Designing a nanobody against a Nocardia TetR family regulator

A phenylalanine stands out on one helix of this target, a TetR family transcriptional regulator from Nocardia, offering an aromatic patch in a site rich in acidic residues. All structures and binding outcomes here are computational predictions, and none comes from an assay.

Target sequence: MRGNDSGSDPKSVMRLGFELAIVLLDATEAVATQALERLEVAAGDWARDGVPIDTVQHAIHRGVKVSLDRIDPTGERGCADRAFLVDMLDLLTSTVSRAYVAAIQDP

Starting nanobody, numbered sequentially along the chain: EVQLQASGGGLVQAGGSLRLSCAASGSNLQVLSMAWYRQSPGKERELVAKSFLFRTSYADSVKGRFTISNDAAKNTVDLQMNSLKPEDTAVYYCNANARVYVRGSAYGENVWGQGTQVTVSS

This is the structural model for those sequences.
């Protein structure tokens, strides 16, 4: 079975992580904030659905890795984009962690 | 509730330096941006420097003289102001956009700190 409950199976989680990494590379502040809000909602749902947090964090890492593999590493722009994606990893994983903690505190 | 505390202003001679600091506090928050604005009498508040998701930007009038830096572990942002000019005299305000996480949800806050006076004498 695939795609039965979008956002709760590993493949759907990996796509979301990849989409967020790409969106955040060149996003305006409004687009980036909206993307983070979508991640917050999704992470809350995943927590309530019993999705293990490490499943989500692995998907985020995989999405960022796919994005890094698509960047031309030669030149100044490529170096800057790679550094930015690494910084985004901190942001994305922290967002998921905070959303999971908030969901657990909602008995 | 997110709160901002700004500090570091004062009187300085033209050509001198000052460092402003702004700290965000609150339960379970993630700061997305921190910025410094300034307002001179009779003028609108203008953006001086901004840090958003590890990207920085500056008003043209301060490029090369001011440097914004943040410390995510402390939720602080500093503005190092060098080569100060009399026209930099203003009240400086910090502003933050943060995500606040509460039981079962999250919401955004845009918060302003109290102003801090910077006066540059000629």
């Amino acid at each position: 079975m695939r795609g039965n409950d979008s956002g709760s199976d590993p493949k759907s989680v990996m796509r979301l992580g990849f989409e967020l990494a790409i969106v955040l590379l060149d996003a305006t502040e409004a687009v980036a904030t909206q993307a983070l809000e979508r991640l917050e909602v999704a992470a809350g749902d995943w927590a309530r659905d019993g999705v293990p947090i490490d499943t989500v964090q692995h998907a985020i890492h995989r999405g960022v890795k796919v994005s890094l593999d698509r960047i031309d590493p030669t030149g100044e722009r490529g170096c800057a984009d790679r550094a930015f994606l690494v910084d985004m990893l901190d942001l994305l994983t922290s967002t998921v962690s905070r959303a999971y903690v908030a969901a657990i505190q909602d008995p | 509730e997110v709160q901002l505390q700004a500090s570091g202003g004062g009187l300085v001679q033209a050509g001198g330096s000052l460092r402003l600091s702004c700290a965000a506090s609150g339960s379970n928050l993630q700061v997305l941006s921190m910025a410094w604005y300034r307002q001179s009498p009779g003028k609108e508040r203008e953006l001086v420097a901004k840090s958003f998701l590890f990207r920085t930007s500056y008003a043209d009038s301060v490029k090369g003289r001011f440097t914004i830096s943040n410390d995510a572990a402390k939720n602080t942002v500093d503005l190092q102001m060098n080569s100060l000019k009399p026209e930099d005299t203003a009240v400086y305000y910090c502003n933050a956009n943060a995500r606040v996480y509460v039981r079962g949800s999250a919401y955004g806050e845009n918060v302003w700190g109290q102003g801090t006076q910077v006066t540059v004498s000629s």

That phenylalanine is target F84, initially met by binder R55 in CDR2. Nearby, binder K50 forms a salt bridge with target E29. CDR1 reaches target L36, T95 and R98, while R99 in CDR3 pairs with target E37 and E40. All replacements are in the binder, and each round starts from the running best.

Round 1 tries K50->H + Y101->T, and predicted affinity falls sharply. K50 had its salt bridge, while Y101 in CDR3 hydrogen-bonded to target E40 and lay against R98. Histidine is mostly neutral and threonine is short, so either could be responsible, but the variant has no reliable pose to inspect.

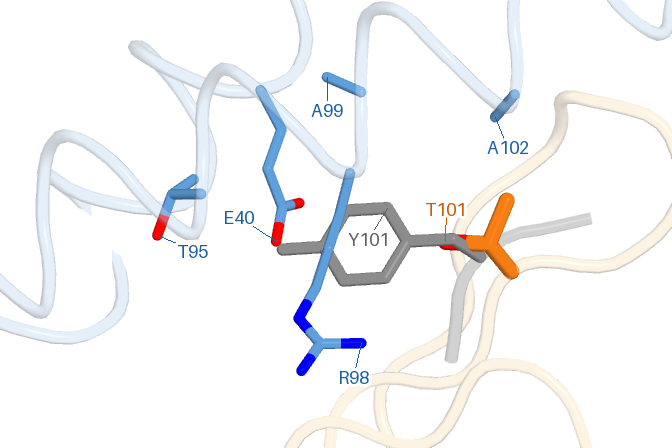
Y101->T laid onto the earlier pose near target E40 and R98, with the old side chain gray, the new one orange and target residues blue. Only one of the repeated predictions is pictured each time, with dashes for its possible hydrogen bonds; the text follows the consensus of the predictions, so the two can differ.

Round 2, R55->M + R103->V, also ranks far worse. R55 donated a hydrogen bond to the backbone of target A27, which methionine's side chain cannot do. R103 in CDR3 only grazed the target, making R55 the likelier cause, though the model settles on no clear pose.

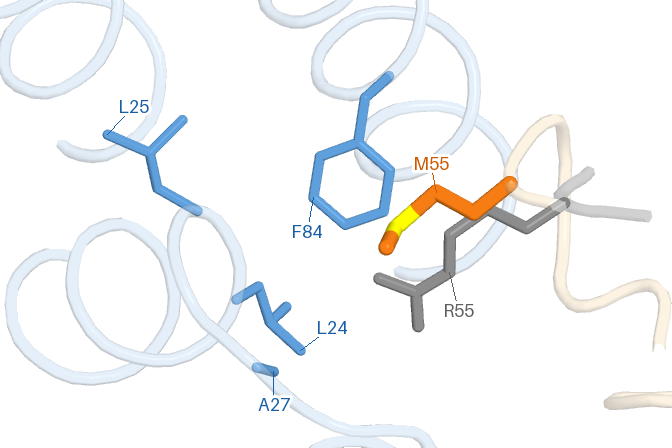
R55->M near target L25, A27 and F84.

With V102->G + G104->R in round 3, predicted affinity rises. The binder shifts, and these CDR3 positions trade their contacts with target A102 for new ones: the G102 backbone hydrogen-bonds to target E40, and R104 rests against E37. Glycine's flexibility and arginine's charge may both suit this acidic stretch. The pair enters the running best.

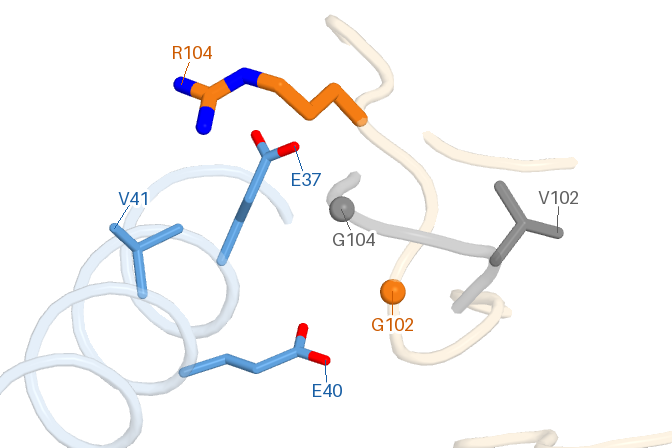
V102->G + G104->R near target E37, E40 and V41, with the old binder laid onto the new pose.

Round 4 brings Y101->R + R103->K, which the calculation strongly disfavors. Y101 lay against target E40, T95 and R98, whereas R103 hardly reached E37. No dependable pose emerges, but swapping the ring for a positive charge beside target R98 is a plausible problem.

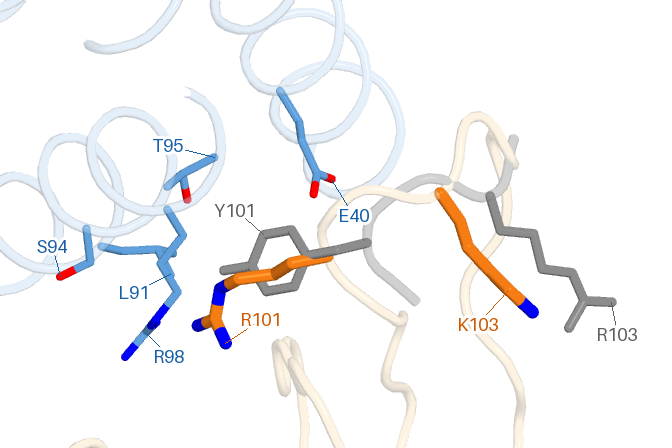
Y101->R + R103->K near target E40, T95 and R98.

In round 5, N28->D + G102->V is predicted to bind much worse. N28 in CDR1 hydrogen-bonded to target R98, yet aspartate makes no lasting contact despite its complementary charge. Restoring valine loses the backbone bond to target E40, and the pose shifts. This fits a need for glycine at 102 without isolating it.

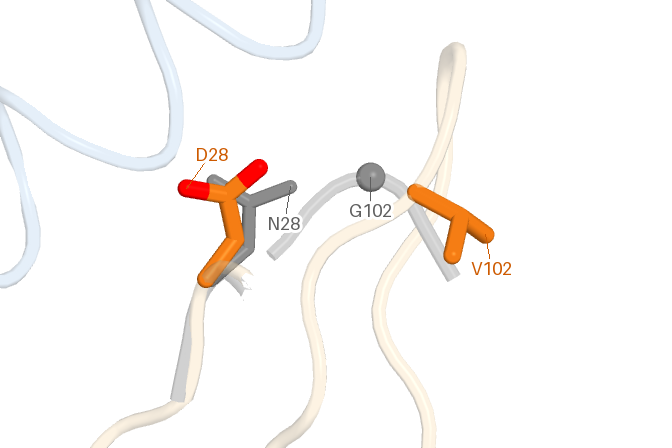
N28->D + G102->V, with the old binder laid onto the new pose and no target residue close enough to draw.

Round 6 tests F54->S + N97->A, and predicted affinity is much higher. F54 in CDR2 simply leaned on target D87. Serine hydrogen-bonds to D87 through both side chain and backbone, bonds to the target F84 backbone and touches A83. A small polar residue seems a better partner for that carboxylate, although A97 in CDR3, which keeps asparagine's contact with target E29, may contribute. Both are carried forward.

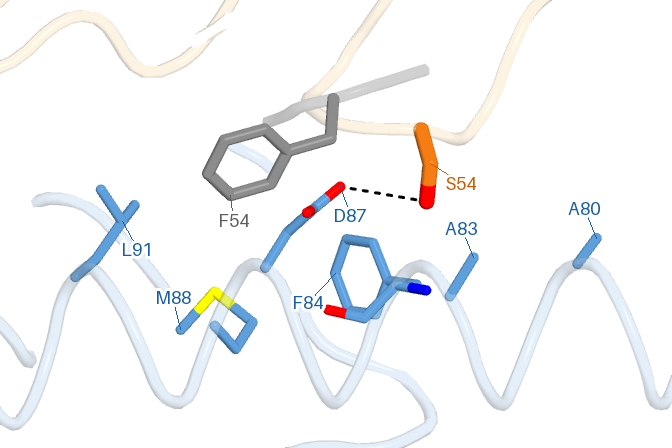
F54->S near target A83, F84 and D87.

For R55->G + G102->S in round 7, the ranking is far worse. By now R55 forms a salt bridge with target D81, bonds to the L25 backbone and covers F84, despite the like charge of R77 nearby. Glycine removes that side chain, and serine may constrain the backbone that meets target E40. The new pose is too uncertain to tell.

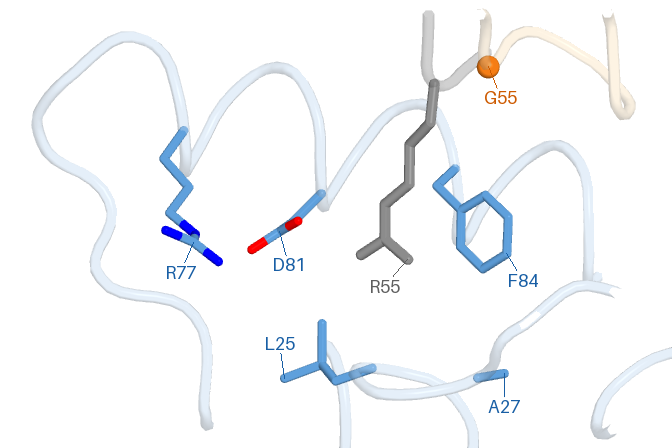
R55->G near target L25, D81 and F84.

Round 8 makes R99->Y + Y101->R, and predicted affinity falls steeply. R99 stretched across target T33, L36 and E37 to a salt bridge with E40, whereas tyrosine only brushes the surface. R101 sits against the like charge of target R98. Both charge changes look ill suited to their neighbors.

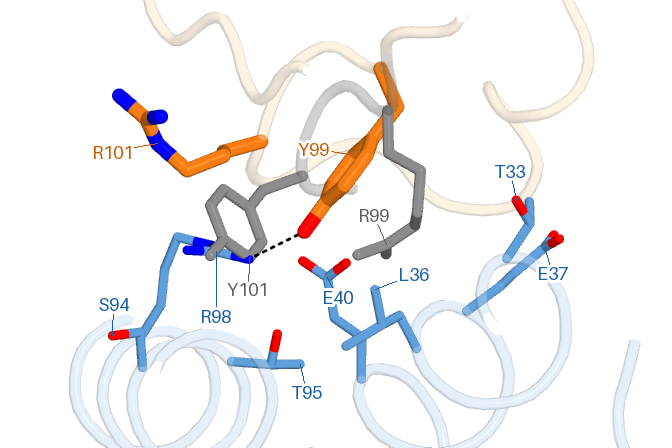
R99->Y + Y101->R near target E37, E40 and R98.

Round 9, R55->N + Y101->I, is strongly disfavored by the calculation. Asparagine still touches target F84 but loses the links to D81 and L25. Isoleucine keeps target R98 but gives up E40 and T95. Both side chains may lack the necessary reach.

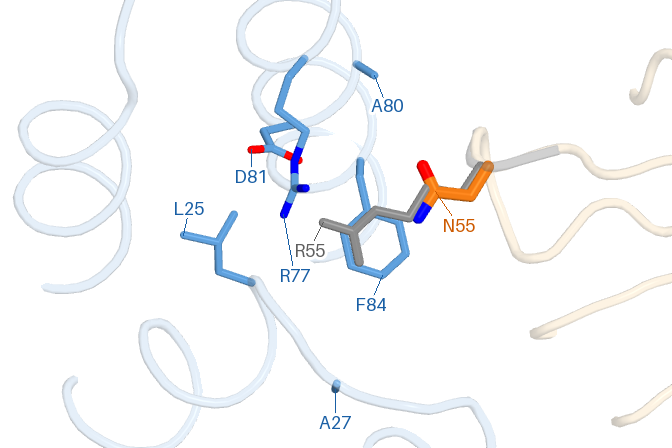
R55->N near target L25, D81 and F84.

F52->Y + G108->Q ranks worse in round 10. In CDR2, tyrosine keeps phenylalanine's contacts with target T28, E29, A32 and F84 and adds hydrogen bonds to the A27 and T28 backbone. In CDR3, Q108 packs against target T33, which glycine only skimmed. Losses in CDR1 may outweigh these gains: binder N28 releases target R98, and binder L32 leaves target A32 and L36.

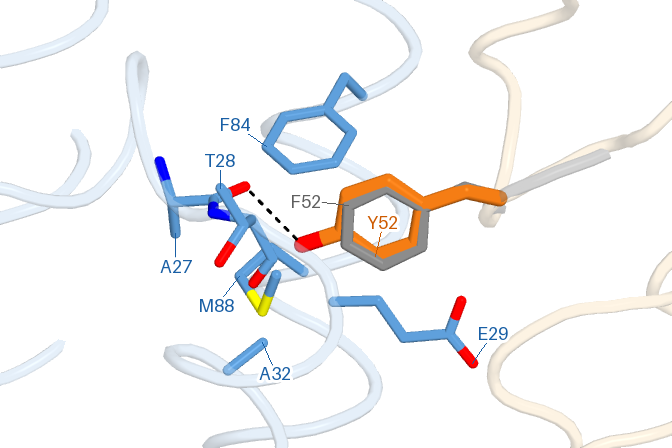
F52->Y near target A27, T28 and F84.

Round 11 combines V31->Y + R55->N, and predicted affinity is far lower. V31 in CDR1 had no consistent target contact, so suspicion falls on losing arginine's bonds to target D81 and L25. Without a trustworthy pose, the bulky tyrosine cannot be excluded.

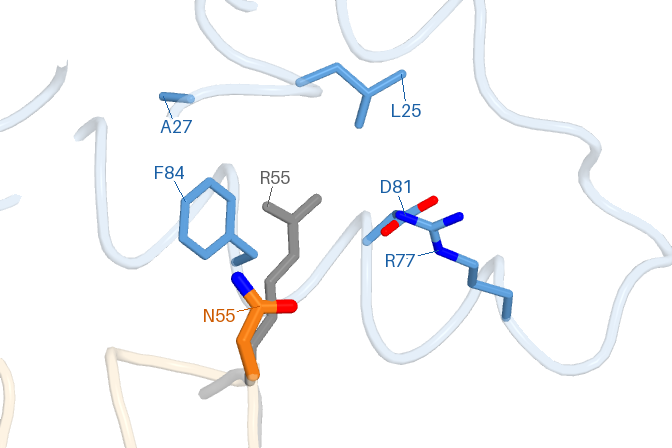
R55->N laid onto the earlier pose near target L25, D81 and F84.

In round 12, R55->H + Y101->G is predicted to bind far worse. Histidine stays on target F84, but the D81 salt bridge becomes a hydrogen bond and the L25 bond disappears. Glycine keeps none of tyrosine's contacts with target E40, T95 and R98, so both sites probably suffer.

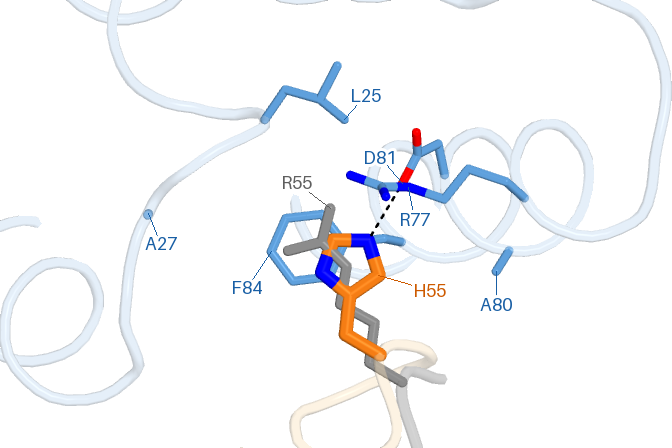
R55->H near target L25, D81 and F84.

Round 13 introduces A97->L + S105->T, which the calculation favors. Both CDR3 positions keep their roles, with L97 against target E29 and the T105 backbone bonded to E37. Binder K50 now also packs against E29, while Y101 leaves target E40. Leucine may fill the space better, though the contacts explain little. This becomes the running best.

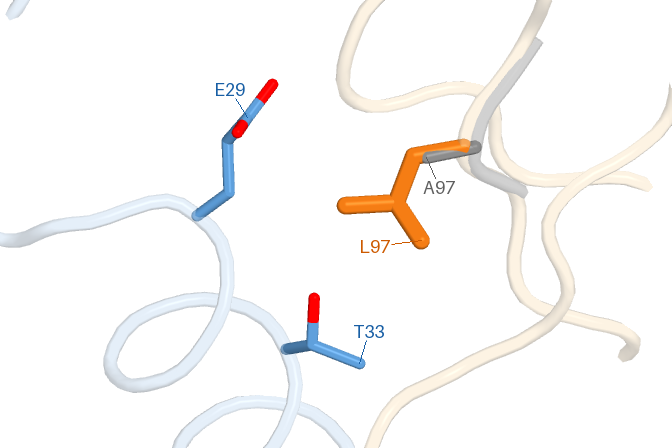
A97->L near target E29 and T33.

With L32->R + G108->T in round 14, predicted affinity drops a long way. Binder L32 covered target A32, T33 and L36, a largely nonpolar patch that probably suits a charge poorly, and arginine keeps only L36. T108 gains a hydrogen bond to target E37, but binder S33 and K50 lose their packing against E29.

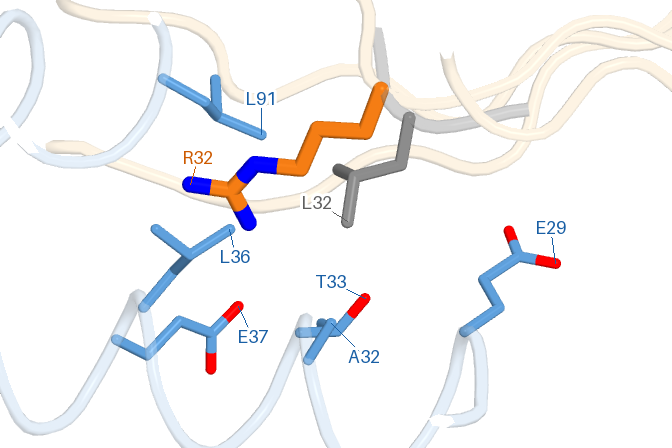
L32->R near target A32, T33 and L36.

Round 15, Q30->F + F52->I, ranks much worse. Q30 in CDR1 hydrogen-bonded to target T95 and the L91 backbone, a job phenylalanine's ring cannot do. Isoleucine lacks the flat face that F52 set against target F84. These remain inferences, as the variant has no convincing pose.

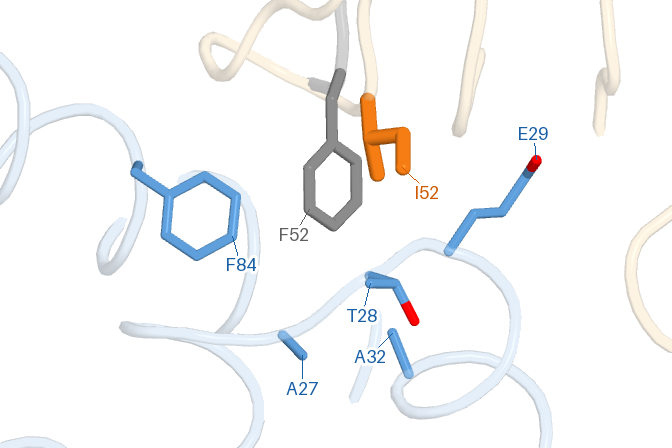
F52->I near target T28, A32 and F84.

Round 16 tries S54->H + R99->K, and predicted affinity is much lower. Histidine keeps one hydrogen bond to target D87 but loses serine's bonds to the A83 and F84 backbone. Lysine retains the salt bridge to target E40 without arginine's packing on T33, L36 and E37. Keeping the charge is apparently not enough for this pair.

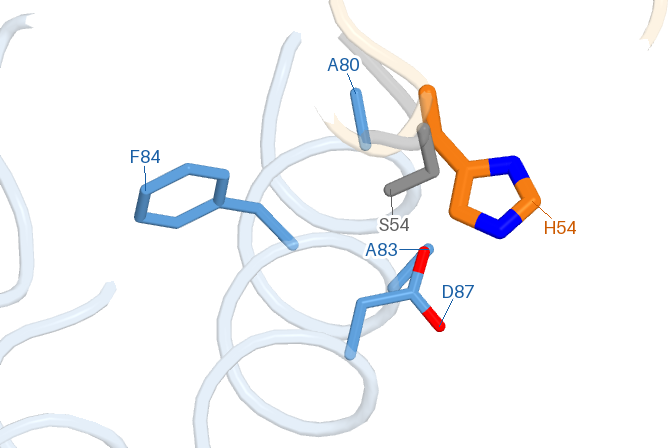
S54->H near target A83, F84 and D87.

The overall best comes from round 13 and carries F54->S + N97->L + V102->G + G104->R + S105->T. It has a confidently modelled interface and is predicted to bind far better than the start.

Final sequence: EVQLQASGGGLVQAGGSLRLSCAASGSNLQVLSMAWYRQSPGKERELVAKSFLSRTSYADSVKGRFTISNDAAKNTVDLQMNSLKPEDTAVYYCNALARVYGRRTAYGENVWGQGTQVTVSS

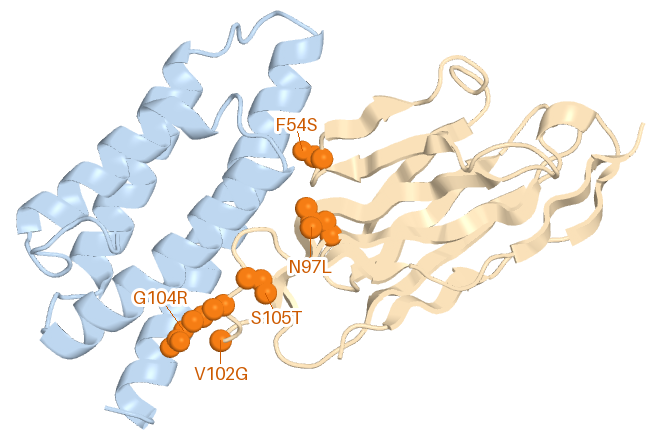
The final complex, with the target pale blue, the binder pale orange and the side chains that differ from the start as orange spheres.

Since replacements always came in pairs, preferences at single positions are inferences. Around target F84, the predictions favor phenylalanine at binder 52, leucine at 53, a small serine at 54 bonding to target D87, and arginine at 55 reaching target D81. Target E29 is served by binder S33, K50 and L97. Target E37 and E40 suit arginine at binder 99 and backbone hydrogen bonds from binder G102, T105 and A106. Binder L32 covers the nonpolar patch at target L36, while binder N28 and Q30 supply amides, and Y101 a ring, to the surface around target T95 and R98.

The predictions argue against replacing binder R55 or Y101, putting bulk at 54, or placing a positive charge beside target R98 or on the L36 patch. They also caution against adding hydrogen bonds at the expense of existing CDR1 contacts.